User: An arginine juts from a helix of the target, an M67 family metallopeptidase from Novosphingobium, beside a hydrophobic patch. A 64-residue minibinder lays two helices across this site.

Target: MALFPPMLHNMGTRITVSRSALEALLAEAAGAHPLECCGLLWAGAGLDVARIEPCANVAENPADSFEIDPAALIAAHKAERAGEGRLAGYYHSHPNGRSGPSGRDRVQATGDGRQWAIVAGGAVTWWSDDPSGFTPLSYQTPSS

Starting binder: MERLRKFEKYLREVLEYWKEIMREYESGDGKDEEKREREEKWLFHILERVLRRYLRSLLRRERR

Predicted starting complex, target first:
């Protein structure tokens, strides 16, 4: 079974995610419930996603929406320009358990090819923000 | 007052960073113009979100 990735998750690029980042995503969602948590995904150590950076959710209604603190977004962009990190993308949680991007998520997306991780129902789904919309990604957690 | 301070903080951060990008482009010979345009588009997107949030907070002010 582990030698055959799920067919549904093979429609896009397979990414590598550290076990610690996956565990941190689940912990952040659990700790923020019933509010949406959000933050940044950073690449590194030969992985597409090596760590997360939790950010303040500055949305007016954080129970059903998210907005990453603009200061955190600016700092991330500056760090990437300076060669101090590679921003893989963003994450947020859906406390209502709905997996996958919402209508609000699609409005926020810019089609820039960055990854979105969505935490719902104790699981993480991964998406690419393509110009044509969100494309599901398969993922694997290599041994540490 | 808290809304205005938060809006001013975000706006100042976006504009100061935009100035830094422009300064770096002017000191270079412009060989990364496509990168500069993508970064400006991204910053404009953030600025739009900051402004939209502020305007929504003003419109909801009377309904509290």
């Amino acid at each position: 079974m582990a030698l055959f990735p799920p067919m549904l998750h093979n429609m896009g690029t397979r990414i590598t995610v550290s076990r610690s980042a996956l565990e941190a995503l689940l912990a952040e969602a659990a700790g923020a419930h019933p509010l949406e948590c959000c933050g940044l995904l950073w690449a590194g150590a030969g992985l597409d996603v090596a760590r997360i950076e939790p950010c303040a959710n500055v949305a007016e209604n954080p129970a059903d929406s998210f907005e990453i603190d603009p200061a955190a977004l600016i700092a991330a962009h500056k760090a990437e320009r300076a060669g101090e990190g590679r921003l893989a993308g963003y994450y947020h949680s859906h406390p209502n358990g709905r997996s996958g991007p919402s209508g609000r998520d699609r409005v926020q997306a810019t089609g820039d090819g960055r990854q979105w991780a969505i935490v719902a129902g104790g699981a993480v789904t991964w998406w690419s923000d393509d110009p044509s919309g969100f494309t599901p990604l398969s993922y694997q957690t290599p041994s540490s | 007052m808290e809304r205005l301070r938060k809006f001013e903080k975000y706006l100042r951060e976006v504009l100061e960073y935009w100035k830094e990008i422009m300064r770096e482009y002017e000191s270079g010979d412009g060989k990364d113009e496509e990168k500069r345009e993508r970064e400006e588009k991204w910053l404009f997107h953030i600025l739009e979100r900051v402004l939209r949030r502020y305007l929504r907070s003003l419109l909801r002010r009377e309904r509290r």

How do edits to the binder fare?

Model: Structures and outcomes here all come from computation, with no assay behind them. Each trial is compared with the baseline, the best design so far.

User: Take glutamate 13 to leucine, glutamate 33 to valine and arginine 49 to lysine. Glu13 touches target Ala71, Glu33 has no steady contact, and Arg49 hydrogen-bonds to the backbone of target Gln108.

Model: The calculation favors the set, which becomes the baseline. Leu13 rests on target Ala71, Val33 stays clear, and Lys49 only grazes target Glu67 and Gln108. Leucine may suit the nonpolar alanine better, though no edit is isolated.

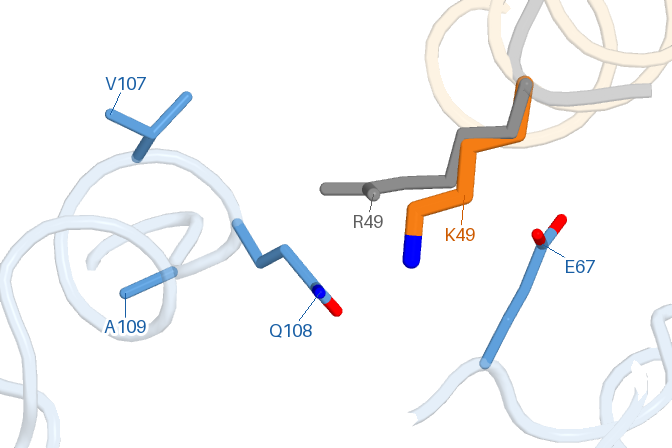
Arginine 49 to lysine near target Glu67 and Gln108, with the old side chain gray, the new one orange and target residues blue. Dashes in these pictures mark polar contacts in a single prediction; a bond that most other predictions lack is treated as absent in the text.

User: What about arginine 53 to tyrosine and arginine 60 to phenylalanine? Arg53 pairs with target Glu67 and hydrogen-bonds to the backbone of target Val58, while Arg60 pairs with target Glu60.

Model: The pair is disfavored by the calculation. Tyr53 brushes target Val58 and Glu60, and Phe60 lies against that glutamate. Binder Lys49 picks up target Glu67 and Gln108, but this apparently cannot offset removing both positive charges from an acidic loop.

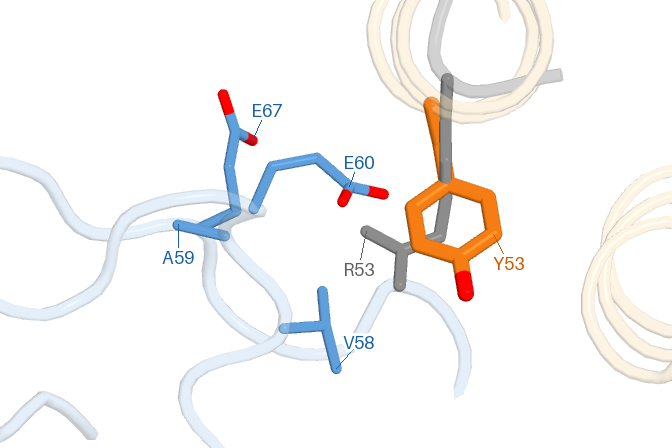
Arginine 53 to tyrosine near target Val58, Glu60 and Glu67.

User: Try glutamate 20 to glutamine, isoleucine 21 to tryptophan, glutamate 34 to alanine and glutamate 39 to lysine. Glu20 pairs with target Lys78 and Glu39 with target Arg81, which Ile21 grazes. Glu34 has no steady partner.

Model: This is predicted to be very damaging, and the binder cannot be placed reliably. Removing acids and adding a lysine opposite positive target residues is a plausible cause.

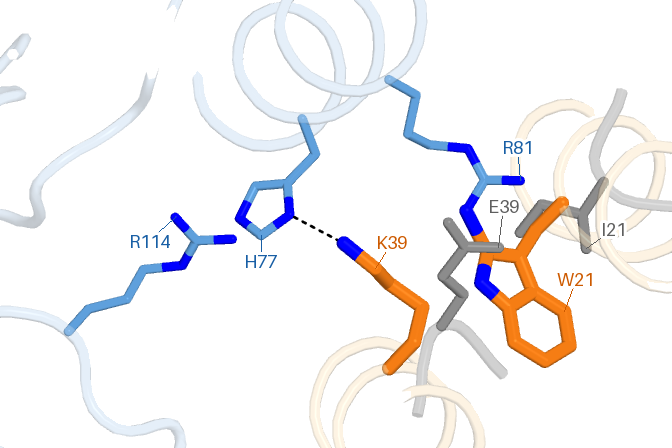
Glutamate 39 to lysine and isoleucine 21 to tryptophan near target His77 and Arg81.

User: And isoleucine 21 to methionine, glutamate 24 to isoleucine, arginine 38 to glutamine and valine 50 to leucine? Ile21 grazes target Arg81, Glu24 pairs with it, Arg38 has no steady contact, and Val50 touches target Pro70.

Model: The calculation disfavors them and leaves the binder's position uncertain. Isoleucine cannot form the salt bridge that Glu24 makes, which may contribute.

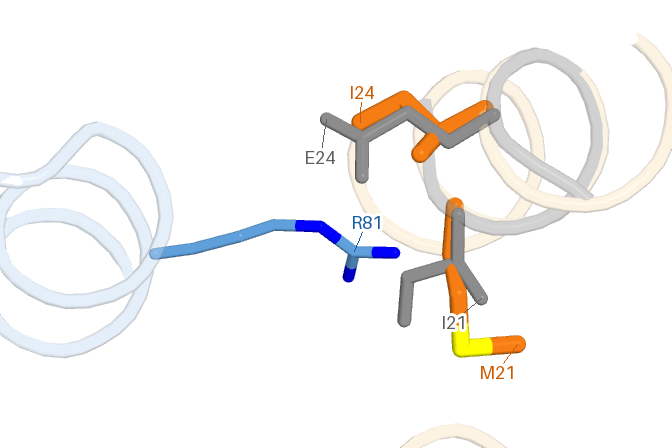
Glutamate 24 to isoleucine and isoleucine 21 to methionine beside target Arg81.

User: Consider tyrosine 17 to lysine and arginine 60 to histidine. Tyr17 nestles among target Ile74, His77, Lys78 and Arg81, and Arg60 pairs with target Glu60.

Model: They are strongly disfavored, with no dependable model of the complex. Lysine probably fits poorly, replacing a broad ring with a positive charge among basic neighbors, though the histidine may also cost something.

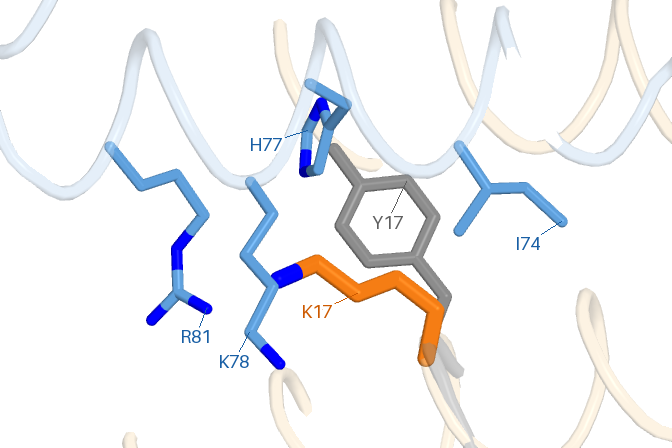
Tyrosine 17 to lysine among target Ile74, His77, Lys78 and Arg81.

User: How about tyrosine 17 to isoleucine, arginine 38 to glutamate, isoleucine 46 to leucine and lysine 49 to phenylalanine? Tyr17 fills that same niche and Arg38 has no steady partner. Ile46 touches target Leu73 and Ile74, and Lys49 skims target Glu67 and Gln108.

Model: The set is predicted to be severely damaging, and no clear placement emerges. Hydrophobicity alone may not replace a flat ring at position 17, but the other edits confound that reading.

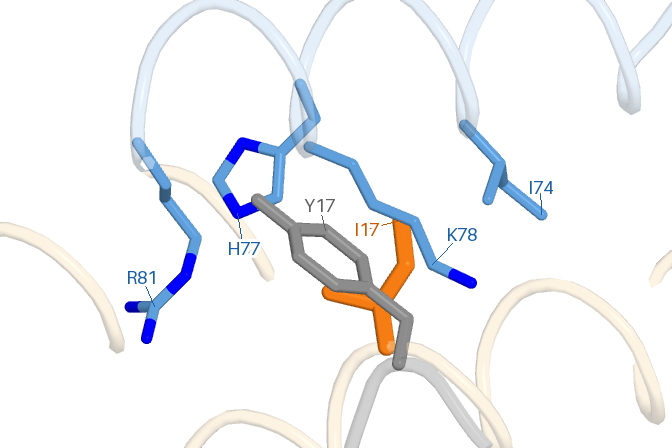
Tyrosine 17 to isoleucine among target Ile74, His77, Lys78 and Arg81.

User: What of glutamate 20 to valine and isoleucine 21 to glutamate? Glu20 pairs with target Lys78, and Ile21 lightly touches target Arg81.

Model: The calculation strongly disfavors this and cannot settle on an arrangement. An acid one position along seemingly cannot stand in for Glu20, perhaps because the helix points it elsewhere.

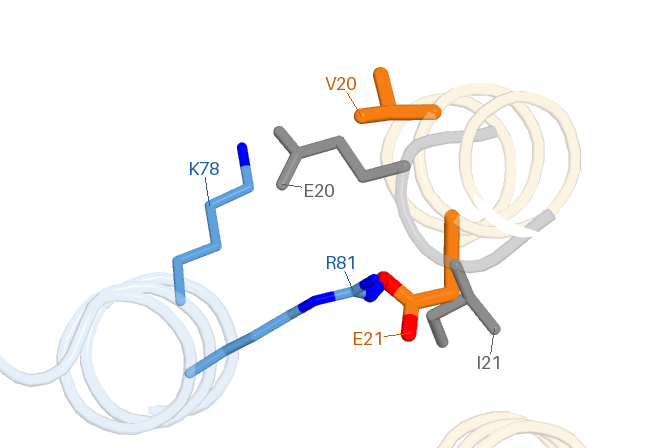
Isoleucine 21 to glutamate and glutamate 20 to valine near target Lys78 and Arg81.

User: Take tryptophan 18 to leucine, glutamate 24 to aspartate, arginine 38 to glutamate and arginine 60 to lysine. Trp18 and Arg38 lack steady contacts, Glu24 pairs with target Arg81, and Arg60 with target Glu60.

Model: These are predicted to be tolerated, with little change, so the baseline stays. Asp24 and Lys60 keep their salt bridges, while Leu18 and Glu38 remain off the interface. Preserving charge at the contacts probably explains it.

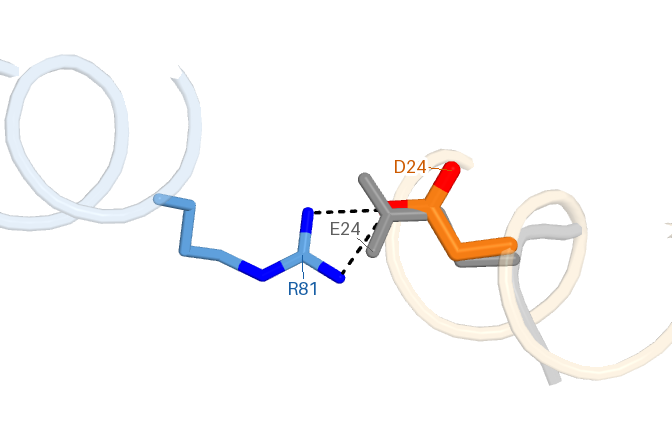
Glutamate 24 to aspartate beside target Arg81.

User: And arginine 53 to threonine alone? Arg53 holds target Val58 and Glu67.

Model: It too is predicted to be tolerated, but is not carried forward. Thr53 makes no steady contact, and binder Lys49 takes over the salt bridge to target Glu67, which likely cushions the loss.

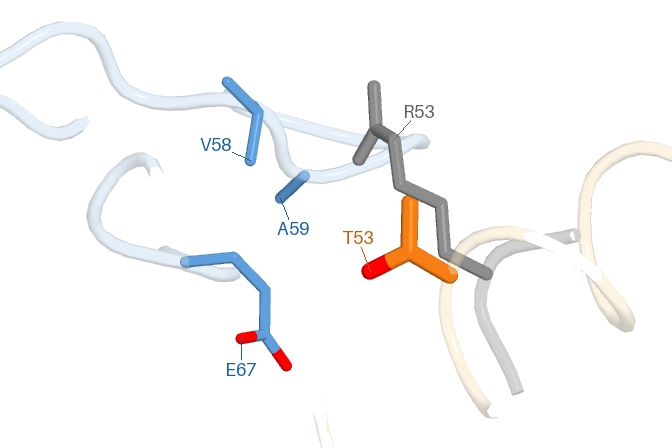
Arginine 53 to threonine near target Val58 and Glu67.

User: What about tyrosine 17 to phenylalanine? Tyr17 lies against target Ile74, His77, Lys78 and Arg81.

Model: This is predicted to be advantageous and becomes the baseline. Phe17 keeps the same neighbors, suggesting that the ring does the work and the hydroxyl is dispensable here. The contacts do not explain the gain itself.

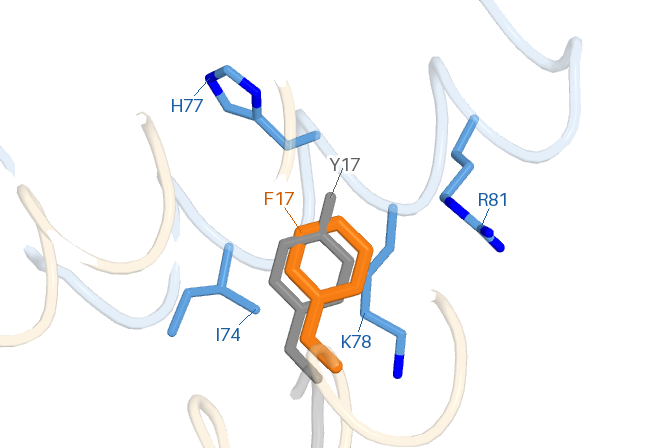
Tyrosine 17 to phenylalanine among target Ile74, His77, Lys78 and Arg81.

User: And glutamate 20 to phenylalanine? Glu20 now pairs with both target Lys78 and Arg81.

Model: That single edit is predicted to be very damaging, leaving no trustworthy placement. A bulky, neutral ring cannot balance those positive charges, so the glutamate appears to be an anchor.

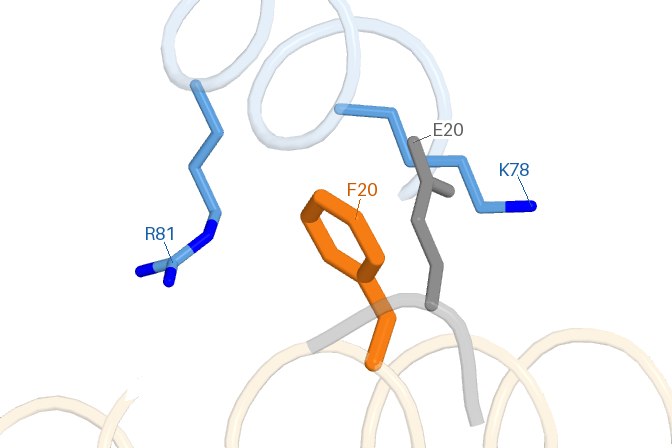
Glutamate 20 to phenylalanine near target Lys78 and Arg81.

User: Try glutamate 20 to alanine, glutamate 24 to aspartate, isoleucine 46 to glutamine and arginine 53 to phenylalanine. The glutamates engage target Lys78 and Arg81, Ile46 touches target Leu73 and Ile74, and Arg53 holds target Val58 and Glu67.

Model: The calculation heavily disfavors the set, and the complex is poorly defined. Losing Glu20 is one likely cause, and putting polar glutamine on a hydrophobic patch is another.

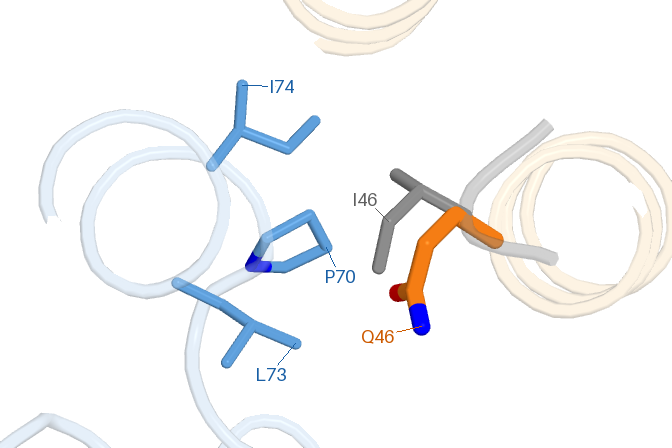
Isoleucine 46 to glutamine near target Pro70, Leu73 and Ile74.

User: How about glutamate 20 to leucine, glutamate 24 to aspartate and valine 50 to phenylalanine? The glutamates make those same salt bridges, and Val50 touches target Pro70.

Model: Together they are predicted to be highly damaging. Leu20 leans on target Lys78 without balancing its charge, Asp24 keeps target Arg81, and Phe50 sits on target Pro70. Binder Trp42 loses a hydrogen bond to target His77, Ile46 leaves target Ile74, and Arg53 releases the target Val58 backbone. Besides the missing acid, the larger ring may wedge the second helix away.

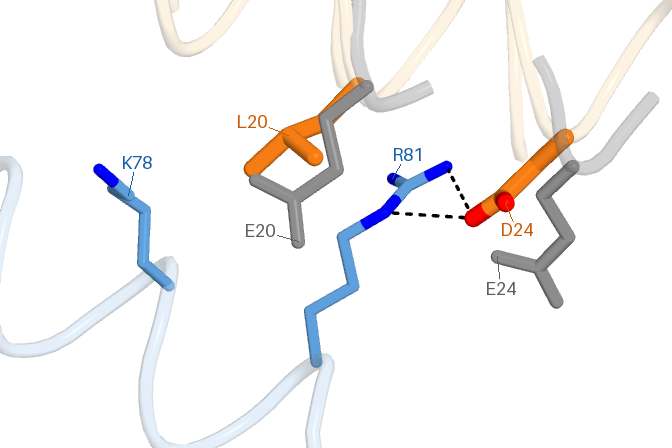
Glutamate 20 to leucine and glutamate 24 to aspartate near target Lys78 and Arg81.

User: Consider valine 14 to isoleucine and glutamate 24 to aspartate. Val14 grazes target Ile74, and Glu24 pairs with target Arg81.

Model: The pair is favored by the calculation and becomes the baseline. Both contacts persist, and binder Leu13 now reaches target Ile74. Snugger packing may be the reason, but neither edit can be credited alone.

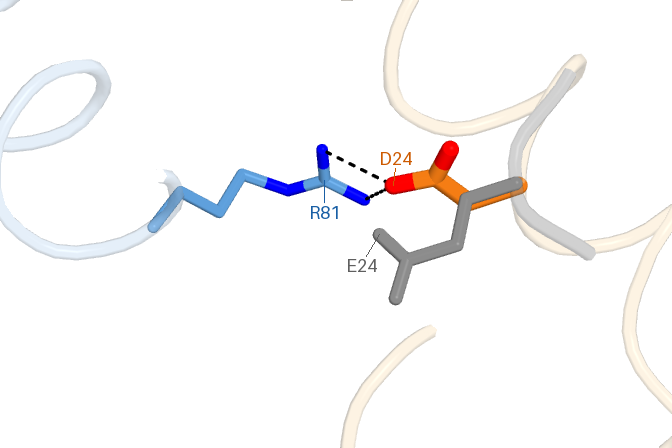
Glutamate 24 to aspartate beside target Arg81.

User: What of isoleucine 21 to lysine, glutamate 39 to leucine, arginine 53 to leucine and arginine 56 to phenylalanine? Ile21 skims target Arg81 and Glu39 pairs with it. Both binder arginines pair with target Glu67.

Model: They are strongly disfavored, and the binder's position becomes unreliable. Charge matching probably suffers at both ends, as target Arg81 loses an acid and gains a positive neighbor while target Glu67 loses its arginines.

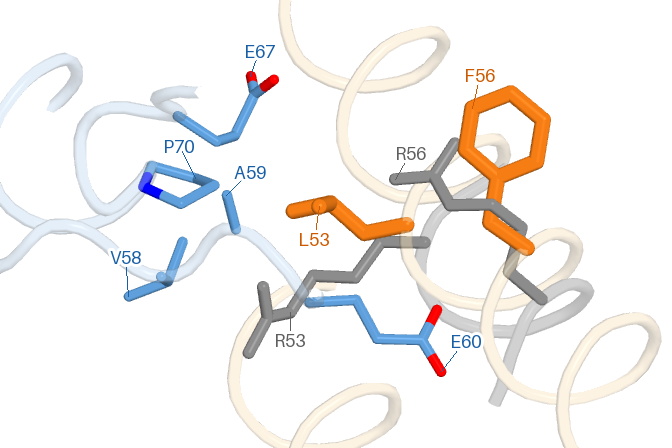
Arginine 53 to leucine and arginine 56 to phenylalanine near target Val58, Glu60 and Glu67.

User: Take tyrosine 10 to glutamate, phenylalanine 17 to tyrosine, lysine 35 to aspartate and glutamate 39 to serine. Tyr10 hydrogen-bonds to target Asp69 and touches target Pro70 and Ala71. Phe17 fills its niche by target His77, Lys35 has no steady partner, and Glu39 pairs with target Arg81.

Model: The combination is predicted to be advantageous and becomes the baseline. Glu10 keeps only target Pro70, while Tyr17 hydrogen-bonds to target His77 and the Lys78 backbone. Target Arg81 gains a salt bridge from Asp35 and hydrogen bonds from Ser39 and, at its backbone, binder Lys31.

Elsewhere, binder Lys6 reaches target Val58, Leu43 replaces Ile46 on target Ile74, and Trp42 loses its hydrogen bond to target His77. The richer network around target Arg81 may explain the gain. Since phenylalanine is favored in the isolated comparison, restoring tyrosine need not be the cause.

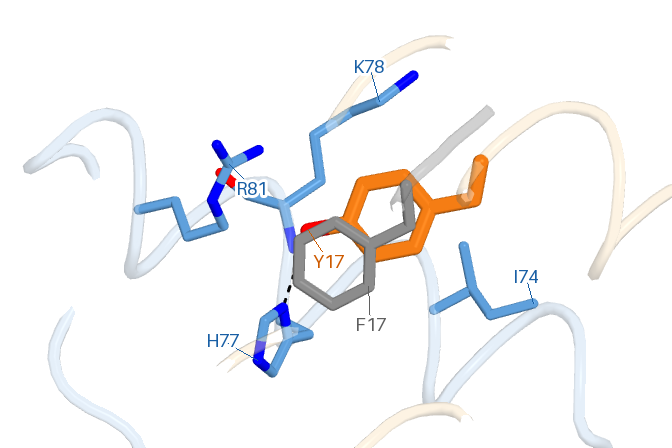
Phenylalanine 17 to tyrosine among target Ile74, His77, Lys78 and Arg81.

User: And glutamate 20 to aspartate, aspartate 24 to glutamate, isoleucine 46 to valine and arginine 53 to tyrosine? In order, the old residues touch target Lys78, Arg81, Leu73, and Val58 with Glu67.

Model: The calculation strongly disfavors these, and the binder shifts. Asp20 loses steady contact, Glu24 and Val46 keep their partners, and Tyr53 lies on target Glu67 and Gln108. Binder Lys6 pairs with target Glu67, but Glu10 also comes close to that like charge. Binder Tyr17 loses its bond to the target backbone, and Leu43 leaves target Ile74. Aspartate may be too short at position 20, though the edits cannot be separated.

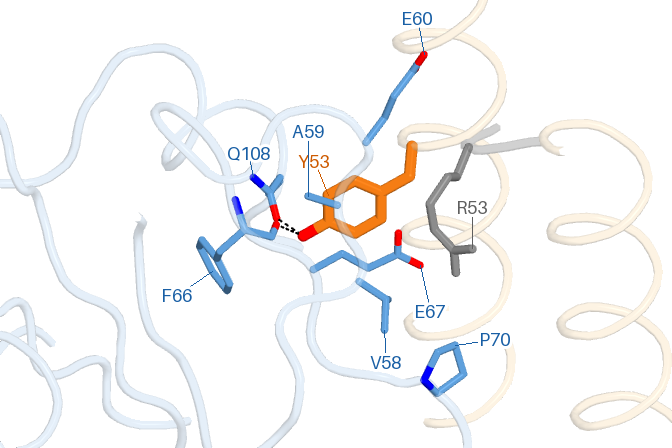
Arginine 53 to tyrosine near target Val58, Glu67 and Gln108.

User: Which design is best overall?

Model: The baseline that brings in Glu10, Asp35 and Ser39. It also carries Leu13, Ile14, Asp24, Val33 and Lys49, and the calculation favors it far above the start, with a confidently modelled interface.

Final binder: MERLRKFEKELRLILEYWKEIMRDYESGDGKDVEDRERSEKWLFHILEKVLRRYLRSLLRRERR

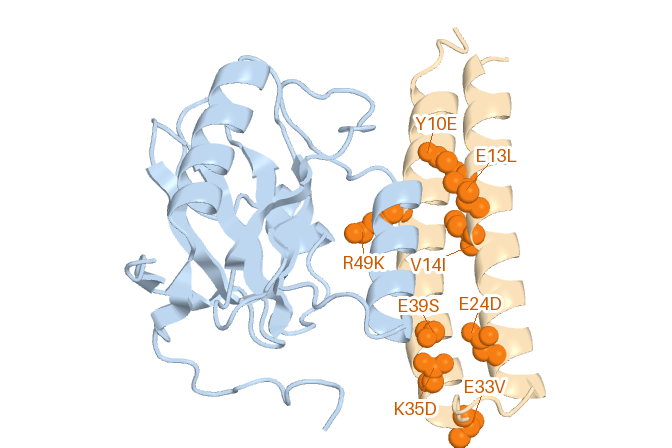
The final complex, with the target pale blue, the binder pale orange and side chains that differ from the start as orange spheres.

User: What does this target want from a binder?

Model: The predictions favor an aromatic ring at binder position 17, against target Ile74, His77 and Lys78, and glutamate at 20 to reach target Lys78. They favor surrounding target Arg81 with acids and hydrogen-bond partners, here Asp24, Asp35 and Ser39.

Binder Leu13, Trp42, Leu43, Ile46 and Val50 cover the nonpolar patch of target Pro70, Ala71, Leu73 and Ile74, although their individual contributions are untested. Positive side chains, here Arg53 and Arg60, suit target Glu67 and Glu60, with room for one lysine to cover for a lost arginine.

The predictions argue most clearly against replacing Glu20. On evidence from combined edits, they also argue against losing the ring at 17, placing lysine at 21 or 39, enlarging Val50, and stripping several positive charges from the end of the second helix.